A nanobody against trigger factor from Rhodobacterales

The target's only cysteine lies on a strand at the site studied here, in a neighbourhood of aromatic side chains and charged loops. That target was trigger factor from Rhodobacterales, possibly a single domain of it, and the binder was a nanobody. All structures and effects on binding described here came from computed predictions, not laboratory tests.

Target sequence: MRVLTDFEGAWQFEREITHADGTVARARGMAQFTPDNDGLAYRETGEIDVNGQVLTFERAYQWQADLSVHFDDGRYFHAVPPNGGQATHFCDPDTYVVTYDFVGWPTWIAKWAVSGPKKDYVMQTRYSPVSA

Starting nanobody: EVQLVESGGGLVQPGGSLRLSCAASGFTFSNYDMSWVRQAPGKGLEWVSYIDFAGSLKNYADSVKGRFTISRDNSKNTLYLQMNSLRAEDTASYYCARNKGSPFSHDVWGQGTLVTVSS

The two are predicted to dock like this:
Amino acid sequence: MRVLTDFEGAWQFEREITHADGTVARARGMAQFTPDNDGLAYRETGEIDVNGQVLTFERAYQWQADLSVHFDDGRYFHAVPPNGGQATHFCDPDTYVVTYDFVGWPTWIAKWAVSGPKKDYVMQTRYSPVSA
Amino acid sequence: EVQLVESGGGLVQPGGSLRLSCAASGFTFSNYDMSWVRQAPGKGLEWVSYIDFAGSLKNYADSVKGRFTISRDNSKNTLYLQMNSLRAEDTASYYCARNKGSPFSHDVWGQGTLVTVSS
Repeated sequence: MRVLTDFEGAWQFEREITHADGTVARARGMAQFTPDNDGLAYRETGEIDVNGQVLTFERAYQWQADLSVHFDDGRYFHAVPPNGGQATHFCDPDTYVVTYDFVGWPTWIAKWAVSGPKKDYVMQTRYSPVSA
Repeated sequence: EVQLVESGGGLVQPGGSLRLSCAASGFTFSNYDMSWVRQAPGKGLEWVSYIDFAGSLKNYADSVKGRFTISRDNSKNTLYLQMNSLRAEDTASYYCARNKGSPFSHDVWGQGTLVTVSS
């Protein structure tokens, strides 16, 4: 059973994104959960390879003590199941199904299956702690 | 009518900074991902940066990483590009674009604002 403080600190990650048209992008980078009021600010940076073109990216979310996750503009996204599993979020008109796997903790997996008229992809991220 | 109107372009010296704005109207701005795309004189389009609807995901072309910052203010229906450490090769018309489907697919474009980096 995960609690918010389990995530605090630095993580390295590897990511694969598969789009509906069959395009596959691979990314790697670093993520940091840092204290922010009574929650954790999540920030990641990395590089992604899209058909041989290398881009940089950053992502930011807010994780709260109840394991709710919010977008950077404050809108609710989903709640992380403490024992892992699936959470569904409707972000009109797209649907996000987010799955967490904590079985190999402190290595963990987050999978996003996003479908709808604006977005259609599957993203899987494997996180490992950096402090070792 | 769906509109994107860029502003903030001009002449700037190398090493200087400039902030571009894009005013959006005619659609629910906070539900759409957005991009900046540029075109140097006599060249093709070059994608510069992308930001998702909430500002949670940002992507940058390798040529601008560490120097340009994309941002948005959903309460003001405005997209921004902060350009620092400008170089002569950044000279281009900069276009605000609304994404559809992917970071590289766009269905609405602004008219552009010219940035000239010259000593």

Residues are numbered sequentially along each chain, not by an antibody scheme. At the start, the binder's CDR2 and adjoining framework ran along a target strand, forming backbone hydrogen bonds with T56, E58 and A60. In CDR1, binder D33 formed a salt bridge with target K119. Each design was made from the best one so far, called the working design, and compared with it.

Design 1. The changes were S30->Q/F53->D. In CDR1, S30 had hydrogen-bonded through its backbone to target R75; in CDR2, F53 had done likewise while resting against target F71, R75 and C91. The pair was expected to weaken binding greatly and was dropped. No reliable complex emerged. A carboxylate probably made a poor substitute for a ring in such greasy surroundings, although Q30 may have contributed.

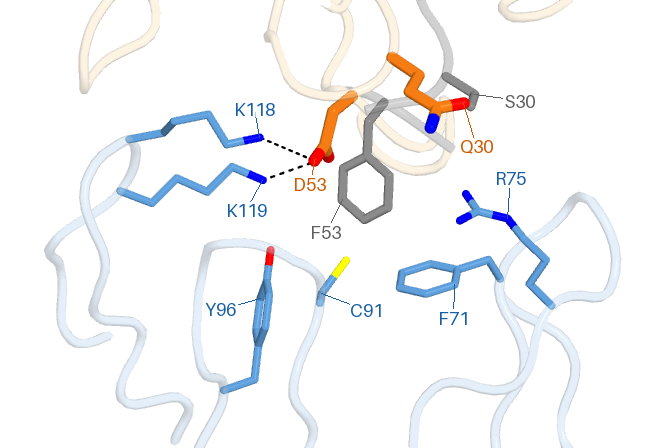
F53->D and S30->Q near target F71, R75 and C91, with old side chains gray, new ones orange and target residues blue. Throughout, dashed lines are the polar contacts of just the one model drawn; the discussion ignores those that don't recur across predictions.

Design 2. L57->D/S102->K replaced a CDR2 leucine lying against target R59 and a CDR3 serine that grazed target K118. Following these changes, predicted binding was greatly enhanced, and this became the working design. D57 still lay against R59 and K102 still only grazed K118, while binder G101 lost its backbone bond to K118 and F104 loosened from target L55. A negative charge beside arginine was a plausible advantage, but no salt bridge appeared and neither change was tested alone.

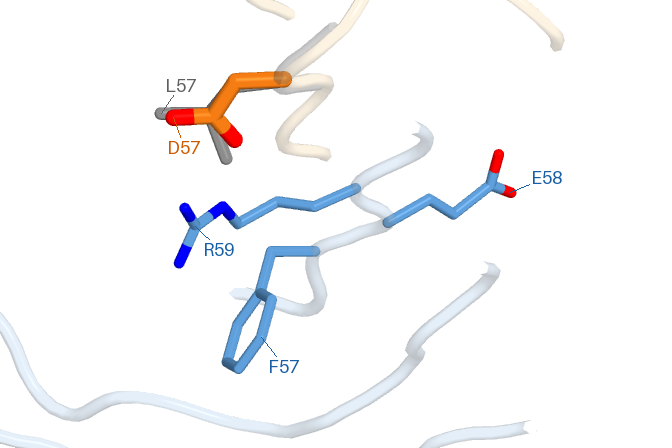
L57->D beside target F57, E58 and R59.

Design 3. S30->Y/G55->Y put rings in place of the serine bonded to target R75 and a CDR2 glycine that brushed target D72. For this binder, the pair hindered binding in the model and was set aside. Y30 kept the backbone bond and leaned on R75, Y55 met target D73, and binder Y60 lost its packing against target E58. The added contacts did not explain the decline; the CDR2 turn may have needed glycine's flexibility.

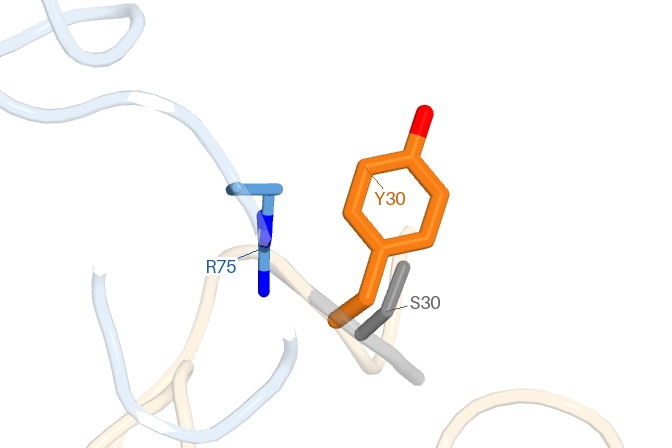
S30->Y beside target R75.

Design 4. D57->L/F104->S restored the leucine next to target R59 and removed a CDR3 ring that skimmed target V50, Q53 and L55. The combination was expected to weaken binding and was not kept. L57 lay against R59, while S104 made no lasting contact. The result was consistent with aspartate suiting R59 better than leucine, though losing the ring could also have mattered.

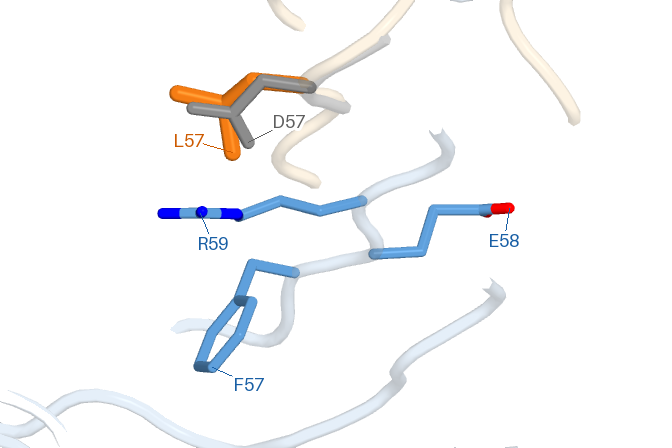
D57->L beside target F57, E58 and R59.

Design 5. Y32->F/P103->A altered a CDR1 tyrosine that now only brushed target K118 and a CDR3 proline with no stable contact. Following the changes, predicted binding was essentially unaltered, and the working design stood. F32 touched K118 just as lightly, and A103 stayed clear of the target. Neither the hydroxyl nor the proline's rigidity seemed important.

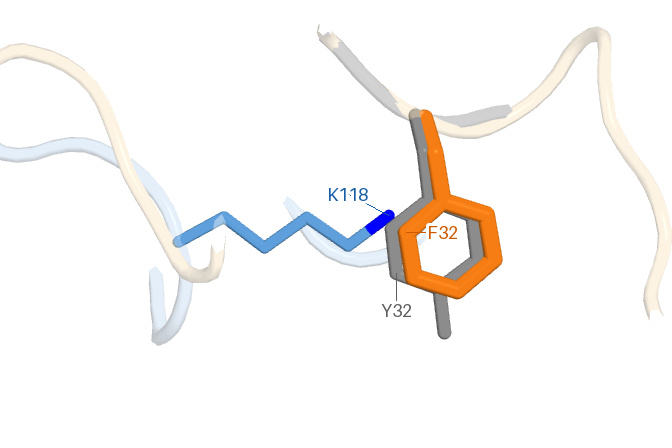
Y32->F beside target K118.

Design 6. S30->R/F53->I changed the residues whose backbones bonded to target R75, including the ring resting on target F71 and C91. For this binder, the pair severely hindered modelled binding and was discarded. The complex could not be placed with confidence. Branched isoleucine may have failed to fill the space of a flat ring, or R30 may have been repelled by R75.

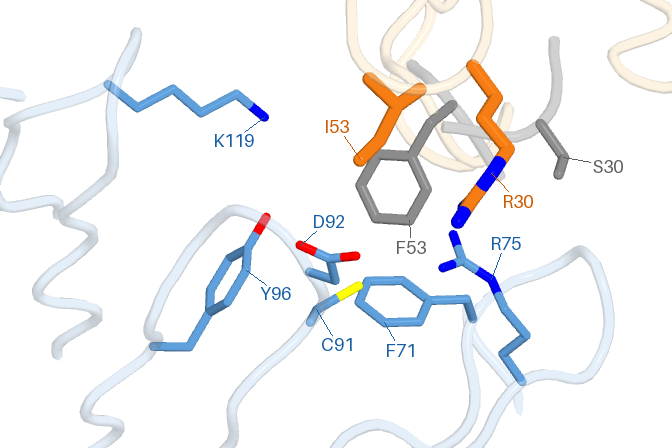
F53->I and S30->R near target F71, R75 and C91.

Design 7. N31->K/Y32->W changed neighbours in CDR1: N31 had bonded through its backbone to target K118, which Y32 touched lightly. The pair was expected to improve binding and entered the working design. K31 kept the backbone bond and added a salt bridge to target D92, while W32 settled against K118. The broad indole probably offered the lysine a better surface, but the gain could not be divided between the changes.

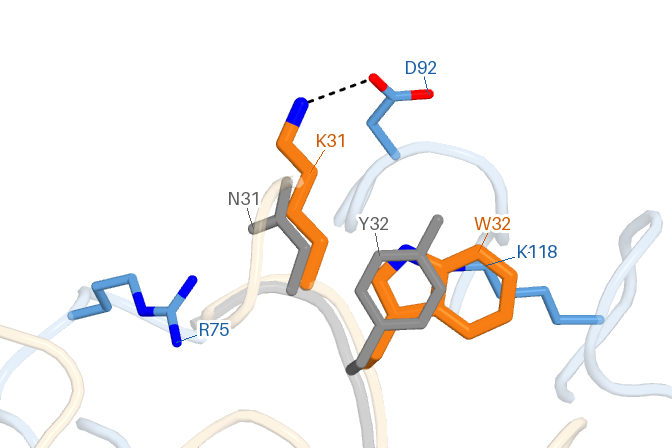
N31->K and Y32->W near target R75, D92 and K118.

Design 8. G55->D/S56->T altered the CDR2 turn. G55 had grazed target D72, while S56 had paired its backbone with target A60, bonded its hydroxyl to the backbones of A60 and D72, and nestled against target Y61. Following the changes, predicted binding was sharply reduced, and both were dropped. T56 kept the backbone pairing and pressed on target F71 and D72, but lost the hydroxyl bonds and the Y61 contact. Its extra methyl probably disturbed a tight fit, and D55 brought a like charge near D72.

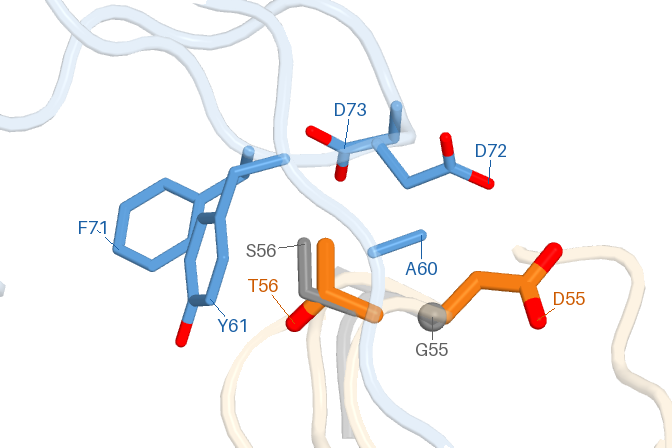
S56->T and G55->D near target A60, Y61, F71, D72 and D73.

Design 9. K31->S/A54->G removed the lysine bridging to target D92 and a CDR2 methyl group touching target F71. For this binder, the pair was predicted to be roughly binding-neutral, so the working design stayed. Both side-chain contacts vanished, but the backbone bonds from S31 to target K118 and from G54 to target D73 remained. The salt bridge thus looked dispensable, hinting that W32 had mattered more in design 7.

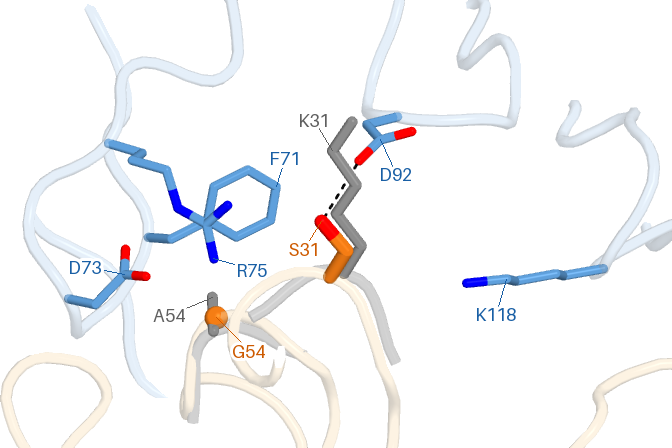
A54->G and K31->S near target F71, D73, D92 and K118.

Design 10. F53->Y/F104->S added a hydroxyl to the ring lying on target F71, R75 and C91, and shortened a CDR3 residue that by now had no lasting contact. The changes were expected to weaken binding and were not adopted. Y53 held on to R75 and C91 but lost F71, and S104 remained out of contact. The hydroxyl may have displaced the ring, although F104->S, shared with design 4, could have carried its own cost.

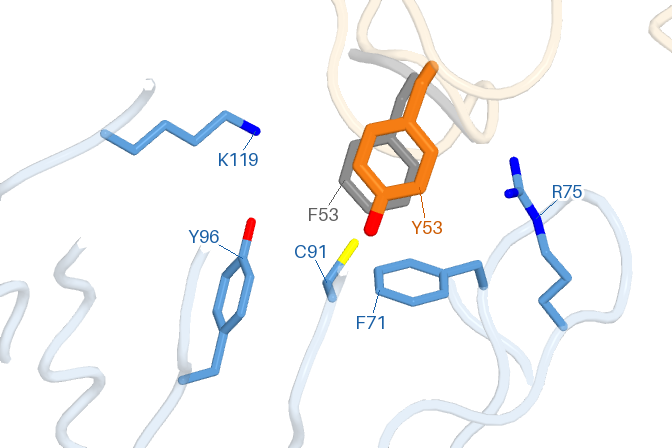
F53->Y near target F71, R75, C91 and Y96.

Design 11. D33->E/S56->F lengthened the CDR1 aspartate paired with target K119 and replaced the serine tucked among target A60, Y61 and D72. Following the changes, predicted binding was greatly reduced, and neither was retained. The model found no convincing arrangement of the partners. A phenyl ring could not supply serine's hydrogen bonds and was probably too large; the effect of E33 remained unresolved.

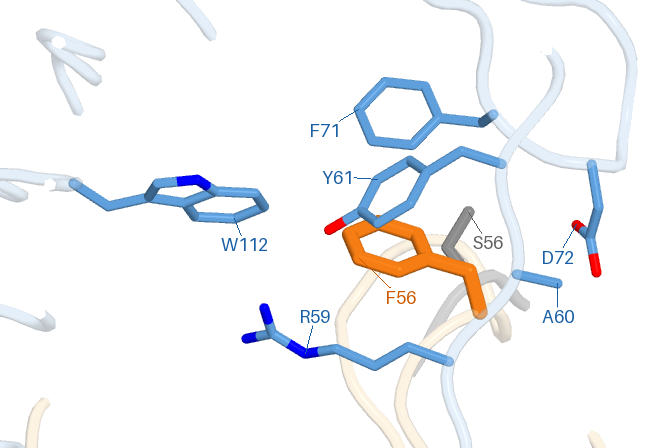
S56->F near target A60, Y61, F71 and D72.

Design 12. P103->L/S105->E changed CDR3 residues that had no settled contact with the target. For this binder, the pair helped predicted binding and joined the working design. L103 just reached target L55, E105 made no stable contact, and binder Y60 lost its packing on target E58. These contacts hardly explained the gain, which may have reflected the loop's shape or charge.

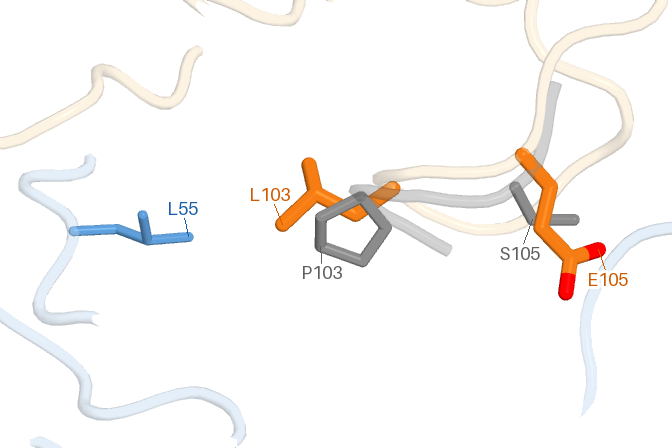
P103->L and S105->E with target L55.

Design 13. Y50->D/F53->Q replaced CDR2 aromatics, the first grazing target K119 and the second seated on target F71, R75 and C91. The pair was expected to weaken binding greatly and was abandoned. D50 lost touch with the target. Q53 kept the backbone bond to R75 and added a side-chain one, but the ring's packing was gone. A polar bond apparently could not replace that nonpolar surface, though losing Y50 may also have hurt.

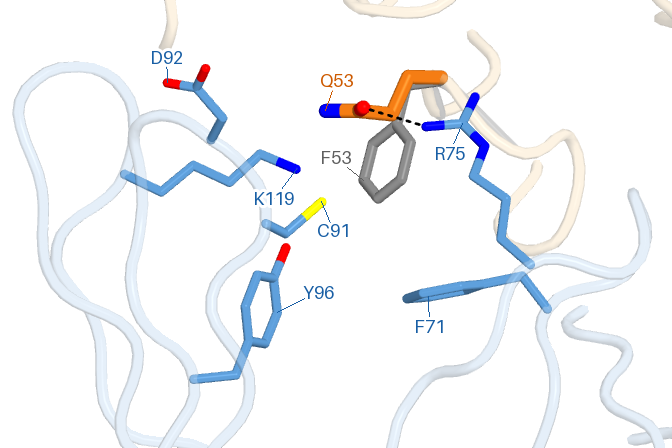
F53->Q near target F71, R75 and C91.

Design 14. D57->L/K100->N exchanged the aspartate against target R59 and a CDR3 lysine that skimmed target K118. Following the changes, modelled binding was reduced, and the working design was retained. L57 and N100 made much the same contacts as their predecessors. Together with designs 2 and 4, this suggested a preference for aspartate over leucine beside R59, although a second change was always present.

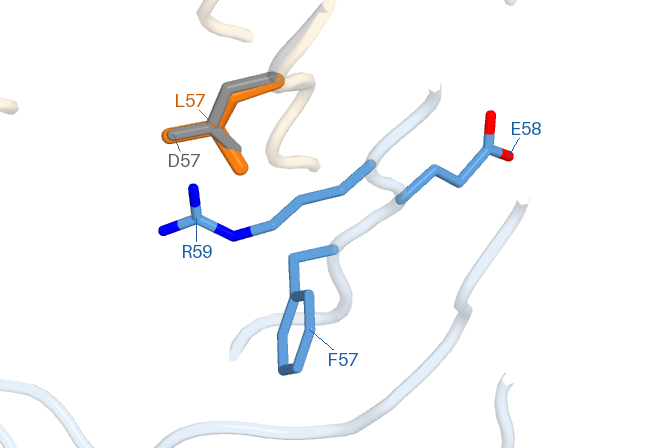
D57->L next to target F57, E58 and R59.

Design 15. S56->G/N59->D removed the CDR2 hydroxyl bonded to target A60 and D72, and charged an asparagine that lightly touched target L55, T56 and F57. For this binder, the pair strongly hindered predicted binding and was left behind. G56 kept only the backbone pairing with A60, and binder A54 and N74 lost their hydrogen bonds to target D73. D59 touched the strand as lightly as before. The serine side chain had probably held the whole turn in place.

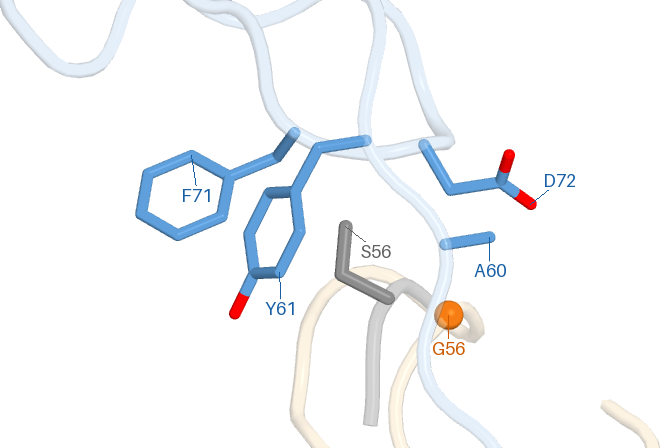
S56->G near target A60, Y61, F71 and D72.

Design 16. D57->W/L103->I replaced the aspartate on target R59 and the leucine grazing target L55. The pair was expected to leave binding about as it was, and was not carried forward. W57 spread across target I17, R59 and M123, while I103 still grazed L55. A negative charge was therefore apparently not required at position 57; wider packing may have made up for its loss.

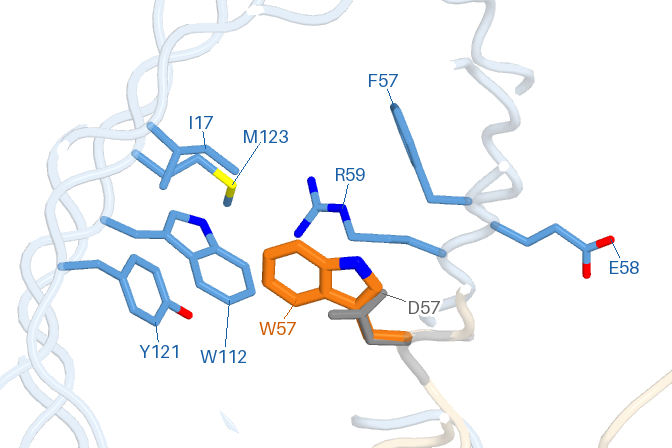
D57->W near target I17, R59 and M123.

Design 17. K31->V/G101->A changed the lysine linked to target D92 and K118, and a CDR3 glycine that brushed target K118 and K119. Following the changes, predicted binding was reduced, and both were set aside. V31 kept only the backbone bond to K118, A101 drew away from K119, and binder K102 gained a salt bridge to target D21. Since design 9 had tolerated losing the D92 bridge, valine's branching or a stiffer CDR3 seemed a likelier cause.

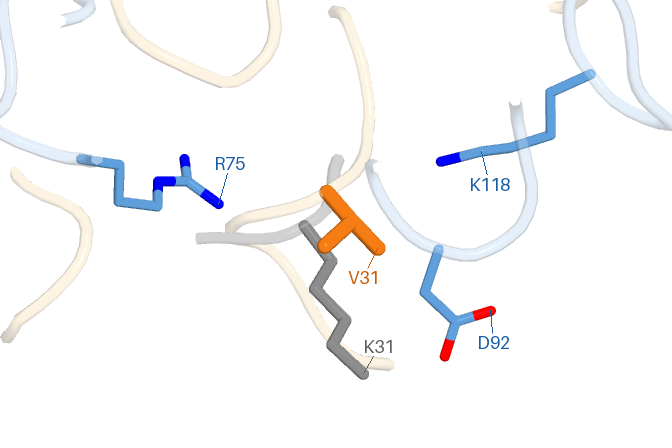
K31->V near target R75, D92 and K118.

Design 18. F53->M/K102->R replaced the ring on target F71, R75 and C91 and the CDR3 lysine that skimmed target K118. For this binder, the pair greatly hindered computed binding and was not kept. M53 retained only the backbone bond to R75, and binder N74 lost its bond to target D73. R102 gained hydrogen bonds to target H19 and T23 and a salt bridge to D21. These peripheral gains apparently could not offset the loss of the ring's packing.

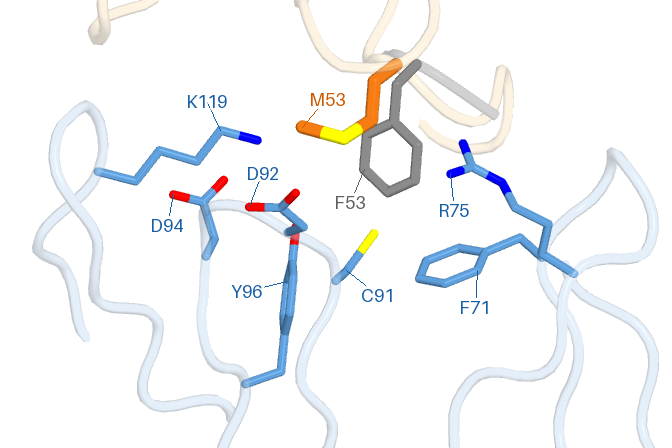
F53->M near target F71, R75, C91 and Y96.

The best overall was design 12, which carried N31->K/Y32->W/L57->D/P103->L/S105->E together with S102->K. It was predicted to bind far better than the starting nanobody, with a confidently modelled interface.

Final nanobody: EVQLVESGGGLVQPGGSLRLSCAASGFTFSKWDMSWVRQAPGKGLEWVSYIDFAGSDKNYADSVKGRFTISRDNSKNTLYLQMNSLRAEDTASYYCARNKGKLFEHDVWGQGTLVTVSS

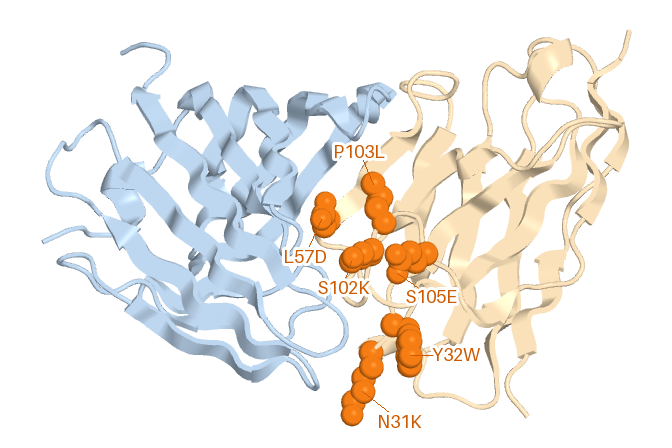
The whole final complex, with the target pale blue, the binder pale orange and side chains that differ from the start as orange spheres.

For this target, the predictions favored an interface built on CDR2, with phenylalanine at binder position 53 against target F71, R75 and C91, and serine at 56 bonding to the backbones of target A60 and D72. Every design that changed either fared worse, though always alongside another change. The backbone pairing of binder S56, K58 and Y60 with the target strand also persisted in the best design, as did the salt bridges from binder D33 to target K119 and from binder K65 to target E47.

Around this core, the predictions favored aspartate or tryptophan over leucine at binder position 57, beside target R59, and tryptophan at 32 against target K118, with lysine or serine at 31. Leucine or isoleucine at 103 with glutamate at 105 also suited the model, for unclear reasons. They argued against polar or aliphatic replacements at 53, against enlarging or removing the side chain at 56 and, more tentatively, against giving up G55 or F104. New contacts at the edge of the site never made up for a disturbed core.